User: A lone histidine sits among the largely hydrophobic helical residues of this site on mitochondrial ribosome-recycling factor from Meliponini bees.

The target is: MMSQFDGAIEKYKDEMIKNLAVRTRVGAIEELPITFEDEEHNLEELVEINRKSNMVILDASAFPQIIPNIVEAMSKSHMNLNPQQDGTTIYIPVPKVTKEHREFLAKTAKQYFVKCKDLVGNIRNEHIRILKKQEGISKDLMFKAENYISAIQKQYVNEAEQLLKAKQKELLGES

The starting 77-residue minibinder is: SDYQLFLQMMIEVLEYQKKKVKDPKVKKEADDLIKELKKAKKEGEPNPKIPGILLEKFLKMIEKFTKEIEEEKKAKQ

Computed backbone of the complex, before any changes:
């Protein structure tokens, strides 16, 4: 069973993954898993990889039948690549992400954090509302319960804040 | 620990409210939750997600008690 607090965090994580993806790091292309004959291989094992300014070139001349599997693997990945085949060679433009675009993504991440924090706060408020309607709870016990529920809320807000800081560092701190 | 005190509060509230309810199915559900809370109290504070789950189970049980008690009062009047 997952709490409503957990649900808020998972929604926030999902927004981060779906909407704030950046292009893959250069090293990840070599390790892209390609399935061939029910076996998984790294891309670098199957083709010659040449890197140029703003472009990665895959030479599949020794193994041209792998090209459809490579294109399929790239389309299923979250790398946002636009491979262009010319004969037995695949050209992959590597788009540069501008500082302005990275700053926009970091601002959007902050907006998702604020939405998550508000939802978590609303969940806490509803829980306290339900608790306060109950008869037979002493004022001292009610005070302790409210404080602990607020501590639970603060724990989730802190988790969301740590996720924000990590994402913003990823978006803004890479050179 | 604050976690153990919180769990003890939940147990005491459930025991108190259970006495007011006549429906044996509702009493059974309350007893099952009380057993789960007592086990959790013995095990100490777990990963960070468990307190929120137990809190929601407790609040759902509390709302069920409230609804059942109101229905029983209306049936008697």
């Amino acid at each position: 069973m997952m709490s409503q607090f957990d649900g808020a965090i998972e929604k926030y994580k999902d927004e981060m993954i779906k909407n704030l993806a950046v292009r893959t790091r250069v090293g990840a292309i070599e390790e892209l898993p390609i399935t061939f004959e029910d076996e998984e291989h790294n891309l670098e094992e199957l083709v010659e990889i040449n890197r140029k300014s703003n472009m990665v070139i895959l030479d599949a001349s020794a193994f041209p039948q792998i090209i459809p599997n490579i294109v399929e693997a790239m389309s299923k990945s979250h790398m946002n690549l636009n491979p262009q085949q010319d004969g037995t060679t695949i050209y992959i433009p590597v788009p540069k992400v501008t500082k302005e675009h990275r700053e926009f993504l970091a601002k959007t991440a902050k907006q998702y954090f604020v939405k998550c924090k508000d939802l978590v706060g609303n969940i806490r408020n509803e829980h306290i509302r339900i608790l306060k309607k109950q008869e037979g709870i002493s004022k001292d016990l009610m005070f302790k319960a409210e404080n602990y529920i607020s501590a639970i809320q603060k724990q989730y807000v802190n988790e969301a804040e740590q996720l924000l800081k990590a994402k913003q560092k990823e978006l803004l701190g890479e050179s | 620990s604050d976690y153990q005190l919180f769990l003890q509060m939940m147990i005491e509230v459930l025991e108190y409210q259970k006495k007011k309810v006549k429906d044996p199915k509702v009493k059974k559900e309350a007893d099952d939750l009380i057993k789960e809370l007592k086990k959790a109290k013995k095990e100490g504070e777990p990963n960070p997600k468990i307190p929120g789950i137990l809190l929601e189970k407790f609040l759902k049980m509390i709302e069920k008690f409230t609804k059942e008690i109101e229905e029983e009062k209306k049936a008697k009047q």

How do they meet?

Expert: The binder's first helix lies against the target's Leu141, Ala145 and Tyr148. Its third helix runs past that histidine, His127, and the target's N-terminus. Every structure and outcome here is computed by a prediction model, with nothing measured in an assay.

User: Do alanine in place of Gly52 and aspartate in place of Glu56 undermine what the starting binder does well?

Expert: No, the variant is predicted to keep pace, and the start remains the best design so far. In the third helix, Ala52 reaches the target's Tyr156, which glycine does not. The shorter Asp56 keeps a hydrogen bond to the target's His127 but loses the one to its Gln4 backbone, so gains and losses may cancel.

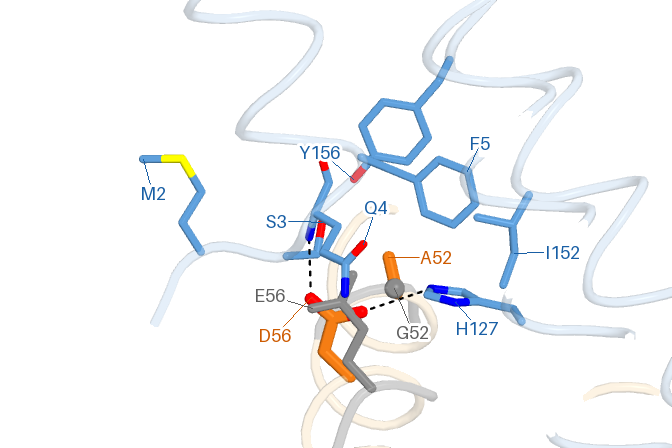
Aspartate in place of Glu56 and alanine in place of Gly52 near the target's Gln4, His127 and Tyr156, with old side chains gray, new ones orange and target residues blue. The close-ups each come from a single predicted structure, whose polar contacts are dashed; the text follows the consensus of the predictions, so the two can differ.

User: Do methionine in place of Gln17 and isoleucine in place of Pro48 leave affinity intact?

Expert: No, predicted affinity drops sharply, and both swaps are discarded. Gln17 hydrogen-bonds to the backbone of the target's Glu135, which methionine's side chain is ill suited to do, while Pro48's backbone bonds to the target's Gln155. The variant has no reliable pose, so the cause is uncertain.

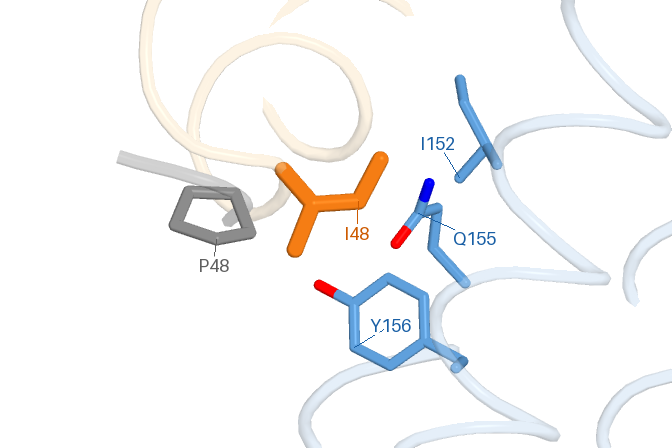
Isoleucine in place of Pro48, beside the target's Ile152, Gln155 and Tyr156.

User: I'm curious whether phenylalanine in place of Met9, with alanine in place of Gly52, holds the target more firmly.

Expert: Yes, more firmly in the prediction, making this the best design so far. Met9, in the first helix, touches only the target's Leu141, whereas the phenylalanine ring also reaches Leu131, Ile137 and Ala145. Ala52 again meets the target's Tyr156. Fuller coverage of a hydrophobic patch plausibly helps, though neither swap is tested alone.

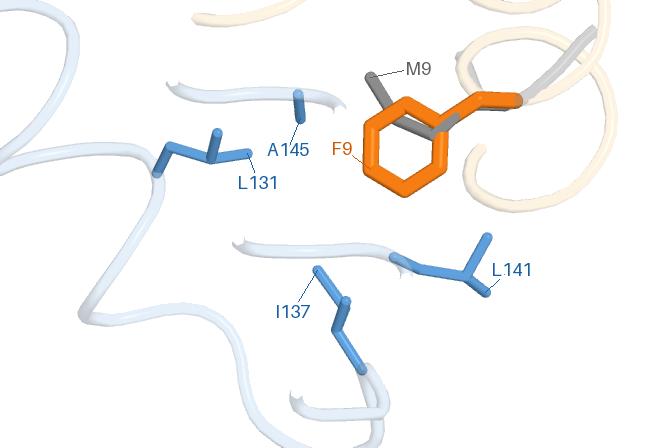
Phenylalanine in place of Met9, among the target's Leu131, Ile137, Leu141 and Ala145.

User: Indicate whether phenylalanine in place of Asp2 and serine in place of Ile62 raise, lower or preserve binding.

Expert: They greatly lower predicted binding and are set aside. Binder position 2 still touches the target's Tyr148, and position 62 its Gln134, so the contacts leave the drop unexplained.

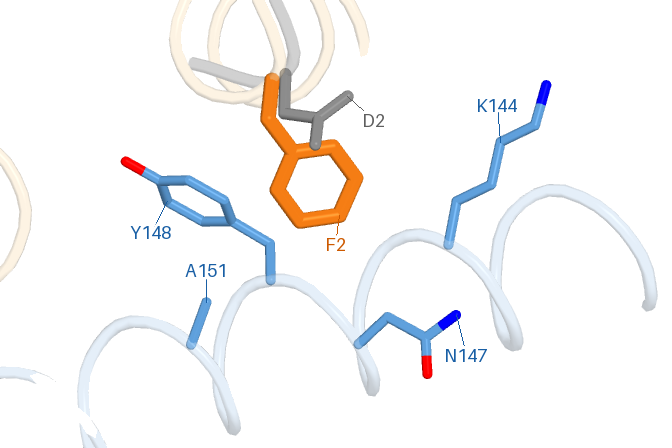
Phenylalanine in place of Asp2, near the target's Lys144 and Tyr148.

User: Is my colleague right that alanine in place of Tyr3, with aspartate in place of Glu56, binds more poorly than the best design so far?

Expert: Yes, predicted binding is far poorer, and neither is kept. Tyr3 only grazes the target's Tyr148, while Glu56 lies against its Ser3, Gln4 and His127. No dependable pose emerges. Asp56 is tolerated in the first step, which casts suspicion on Ala3 or the combination.

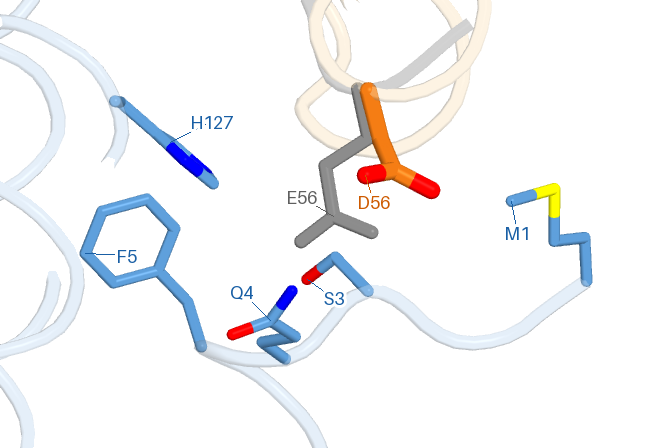
Aspartate in place of Glu56, laid onto the earlier design's pose near the target's Ser3, Gln4 and His127.

User: Determine whether glutamine in place of Pro51, with arginine in place of Ile53, retains, exceeds or falls short of the best design so far.

Expert: It falls far short in the prediction and is dropped. Pro51 rests on the target's Tyr148 and Ile152, and Gln51 trades that for a hydrogen bond to Tyr148. Arg53 still touches the target's Met1, but the binder's Asp2, Lys57 and Leu59 all lose contacts. The new bond may not repay the lost packing.

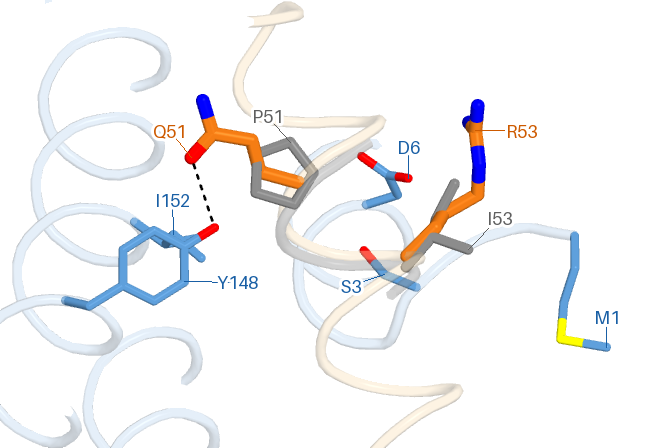
Arginine in place of Ile53 and glutamine in place of Pro51, near the target's Met1, Tyr148 and Ile152.

User: Do alanine in place of Tyr3 and arginine in place of Ile53 undermine the best design so far?

Expert: Yes, severely in the model, so it stays unchanged. The swaps remove a ring near the target's Tyr148 and put a charge where isoleucine meets its Met1. No convincing pose results, and since each swap also appears in another poor pair, blame cannot be assigned.

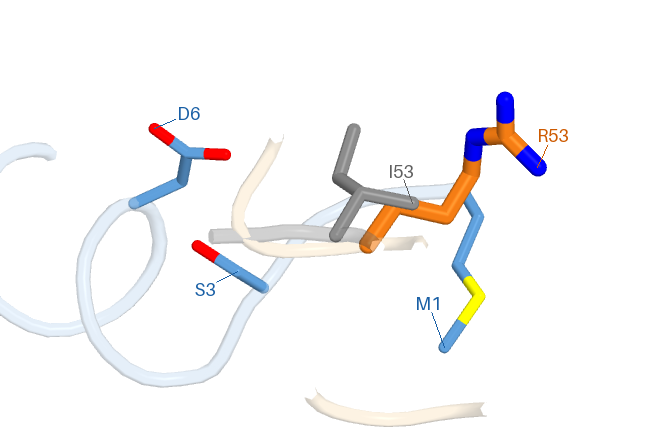
Arginine in place of Ile53, laid onto the earlier design's pose near the target's Met1, Ser3 and Asp6.

User: Does affinity survive isoleucine in place of Glu56 and aspartate in place of Glu63?

Expert: No, predicted affinity falls steeply, and both are rejected. Glu56 hydrogen-bonds to the target's Gln4 backbone, and Glu63 leans on its Ile130. Isoleucine's side chain cannot form that bond and aspartate has less reach, but without a trustworthy pose these reasons are inferences.

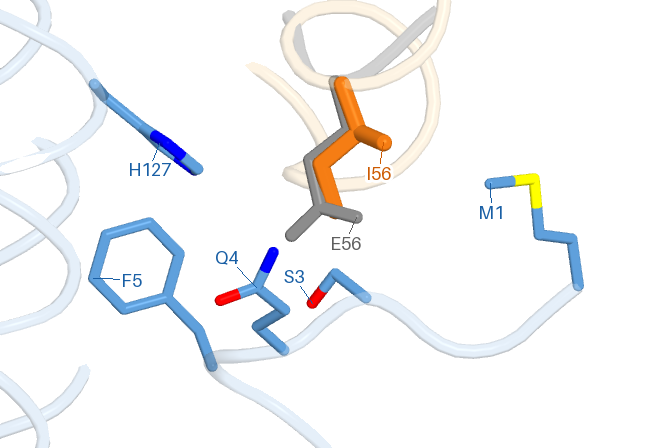
Isoleucine in place of Glu56, laid onto the earlier design's pose near the target's Gln4 and His127.

User: I wonder whether alanine in place of Ile53 and lysine in place of Leu59 give a firmer hold.

Expert: No, the predicted hold is much weaker, and neither carries forward. Ile53 covers the target's Met1, and Leu59 nestles against its His127, Ile130 and Leu131. The model cannot place the variant with confidence. A long, charged lysine may suit that mostly nonpolar spot poorly.

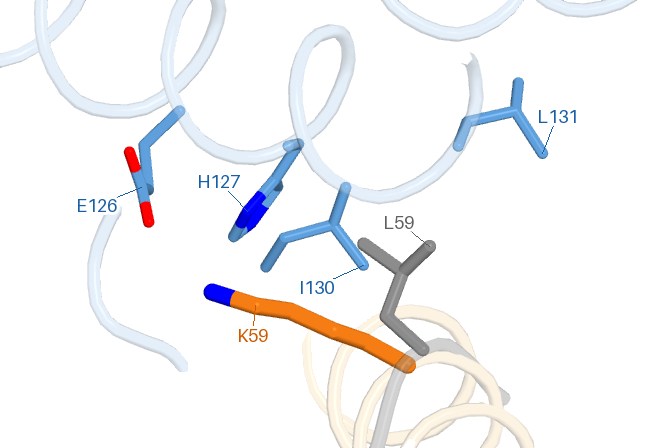
Lysine in place of Leu59, laid onto the earlier design's pose near the target's His127, Ile130 and Leu131.

User: Do arginine in place of Lys49 and threonine in place of Leu59 raise, lower or preserve binding?

Expert: They raise predicted binding, and this becomes the best design so far. Lys49 hardly reaches the target, whereas Arg49 forms salt bridges with its Asp6 and Glu159, despite the like charge of the target's Lys13 nearby. Thr59 gives up the target's Leu131 but stays against Ile130 and hydrogen-bonds to His127. Either swap could account for the gain.

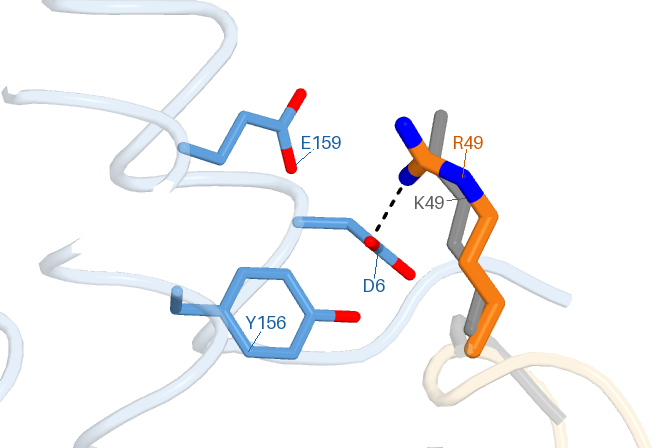
Arginine in place of Lys49, near the target's Asp6, Tyr156 and Glu159.

User: My colleague expects poorer binding from proline in place of Tyr3 and valine in place of Pro48. Is that so?

Expert: Yes, it is predicted to be much poorer, and the pair is not adopted. In the best design so far, Tyr3 lies on the target's Tyr148 and Pro48 on its Gln155. Moving prolines could disturb the ends of both helices, but there is no credible pose to check.

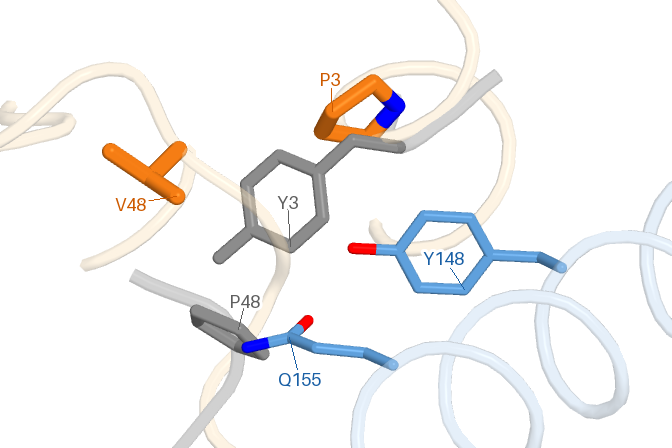
Proline in place of Tyr3 and valine in place of Pro48, near the target's Tyr148 and Gln155.

User: Take valine in place of Asp2, tryptophan in place of Pro51, tyrosine in place of Ile53 and valine in place of Glu56. Does that retain, exceed or fall short of the best design so far?

Expert: It falls far short in the prediction, and all are discarded. The original residues touch the target's Tyr148, Ile152, Met1 and Gln4. The large rings may crowd that surface, and valine forfeits the bond to the Gln4 backbone, but no reliable pose separates these possibilities.

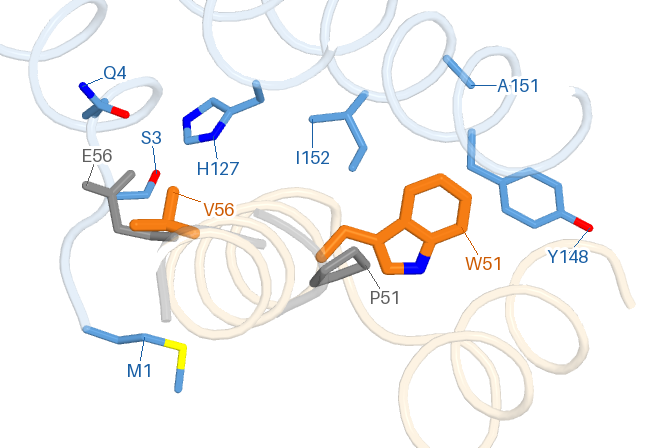
Valine in place of Glu56 and tryptophan in place of Pro51, near the target's Gln4, His127, Tyr148 and Ile152.

User: Do proline in place of Tyr3, valine in place of Pro48, glutamine in place of Pro51 and aspartate in place of Glu56 undermine the best design so far?

Expert: No, they are predicted to build on it, and this variant takes over. Val48 spreads from the target's Gln155 onto Ile152 and Tyr156. Asp56 keeps the bond to the target's Gln4 backbone and adds one to His127. Pro3 and Gln51 let go of the target's Tyr148, though Gln51 keeps Ile152, and the binder's Leu5 now meets Tyr148. Each of these swaps also appears in a poor variant, so their value seems to depend on the combination.

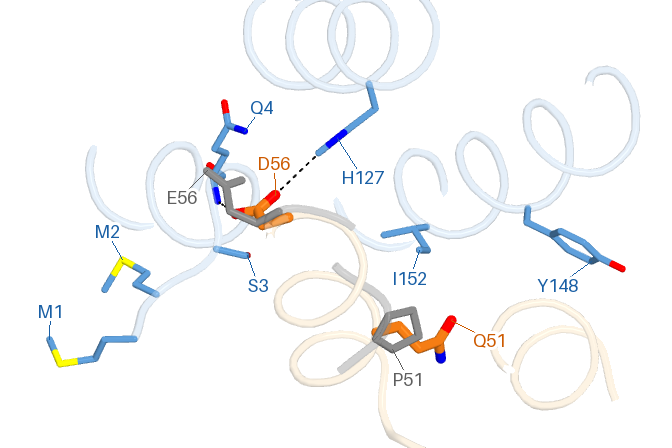
Aspartate in place of Glu56 and glutamine in place of Pro51, near the target's Gln4, His127, Tyr148 and Ile152.

User: Do glycine in place of Lys20 and arginine in place of Glu63 leave affinity intact?

Expert: Yes, predicted affinity is about the same, so the best design so far stands. Gly20 loses only a faint touch on the target's Glu135. Arg63 stays on the target's Ile130 and adds a salt bridge to Glu126, without evident net benefit.

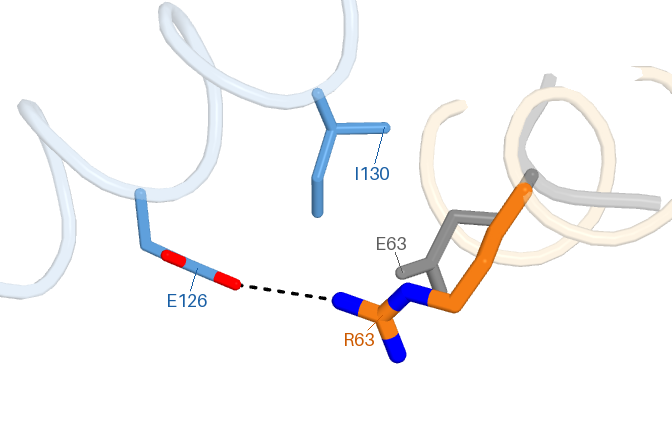
Arginine in place of Glu63, beside the target's Glu126 and Ile130.

User: Is the hold firmer with glutamate in place of Asp2, serine in place of Thr59, glutamine in place of Glu63 and serine in place of Thr66?

Expert: No, it is predicted to be about as firm, and these swaps are not kept. Ser59 and Ser66 preserve hydrogen bonds to the target's His127 and Gln134, suggesting that the hydroxyls matter more than threonine's methyl groups. Gln63 still touches the target's Ile130, and Glu2 settles against its Tyr148.

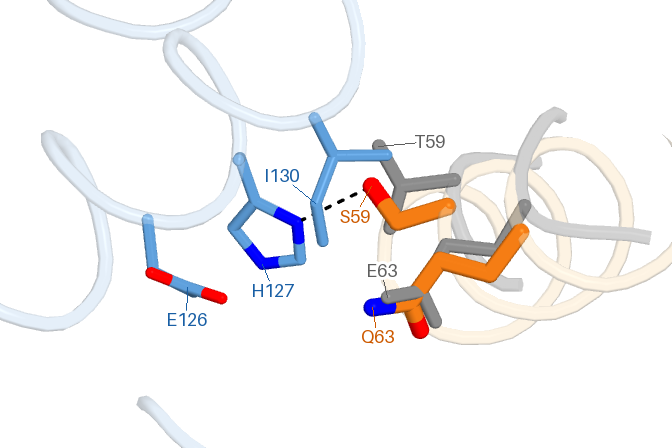
Serine in place of Thr59 and glutamine in place of Glu63, near the target's Glu126, His127 and Ile130.

User: Which design comes out best, and what does this target want?

Expert: The best carries Pro3, Phe9, Val48, Arg49, Gln51, Ala52, Asp56 and Thr59. It is predicted to bind far better than the start, with a confidently modelled interface.

Its sequence is: SDPQLFLQFMIEVLEYQKKKVKDPKVKKEADDLIKELKKAKKEGEPNVRIQAILLDKFTKMIEKFTKEIEEEKKAKQ

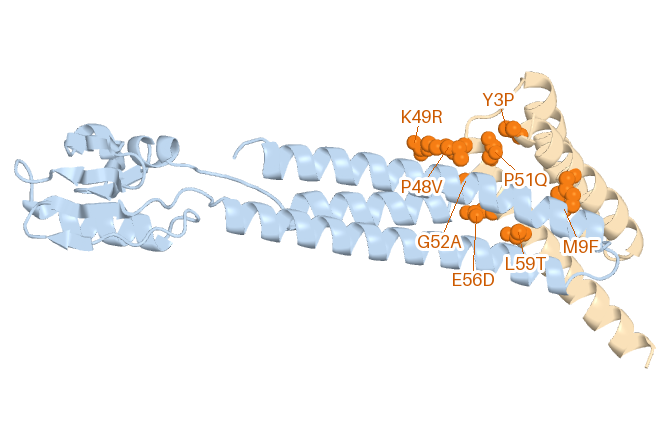
The final complex, with the target pale blue, the binder pale orange and side chains that differ from the start as orange spheres.

The predictions favor hydrophobic coverage from the binder's first helix: Leu5 and Phe6 on the target's Tyr148, and Phe9 on its Leu141 and Ala145. In the third helix, they favor compact Val48 and Ala52 against the target's Tyr156, with Leu55 and Phe58 on its Ile149 and Leu131.

Among polar groups, they favor Arg49 facing the target's Asp6, an acid at binder position 56 for the target's Gln4 backbone and His127, and small hydroxyl side chains at binder positions 59 and 66 for its His127 and Gln134. Binder position 63 accepts long side chains of differing charge.

They disfavor variants that replace the binder's Ile53, put a hydrophobic residue at 56 or put lysine at 59. These swaps always come with others, so each warning is tentative.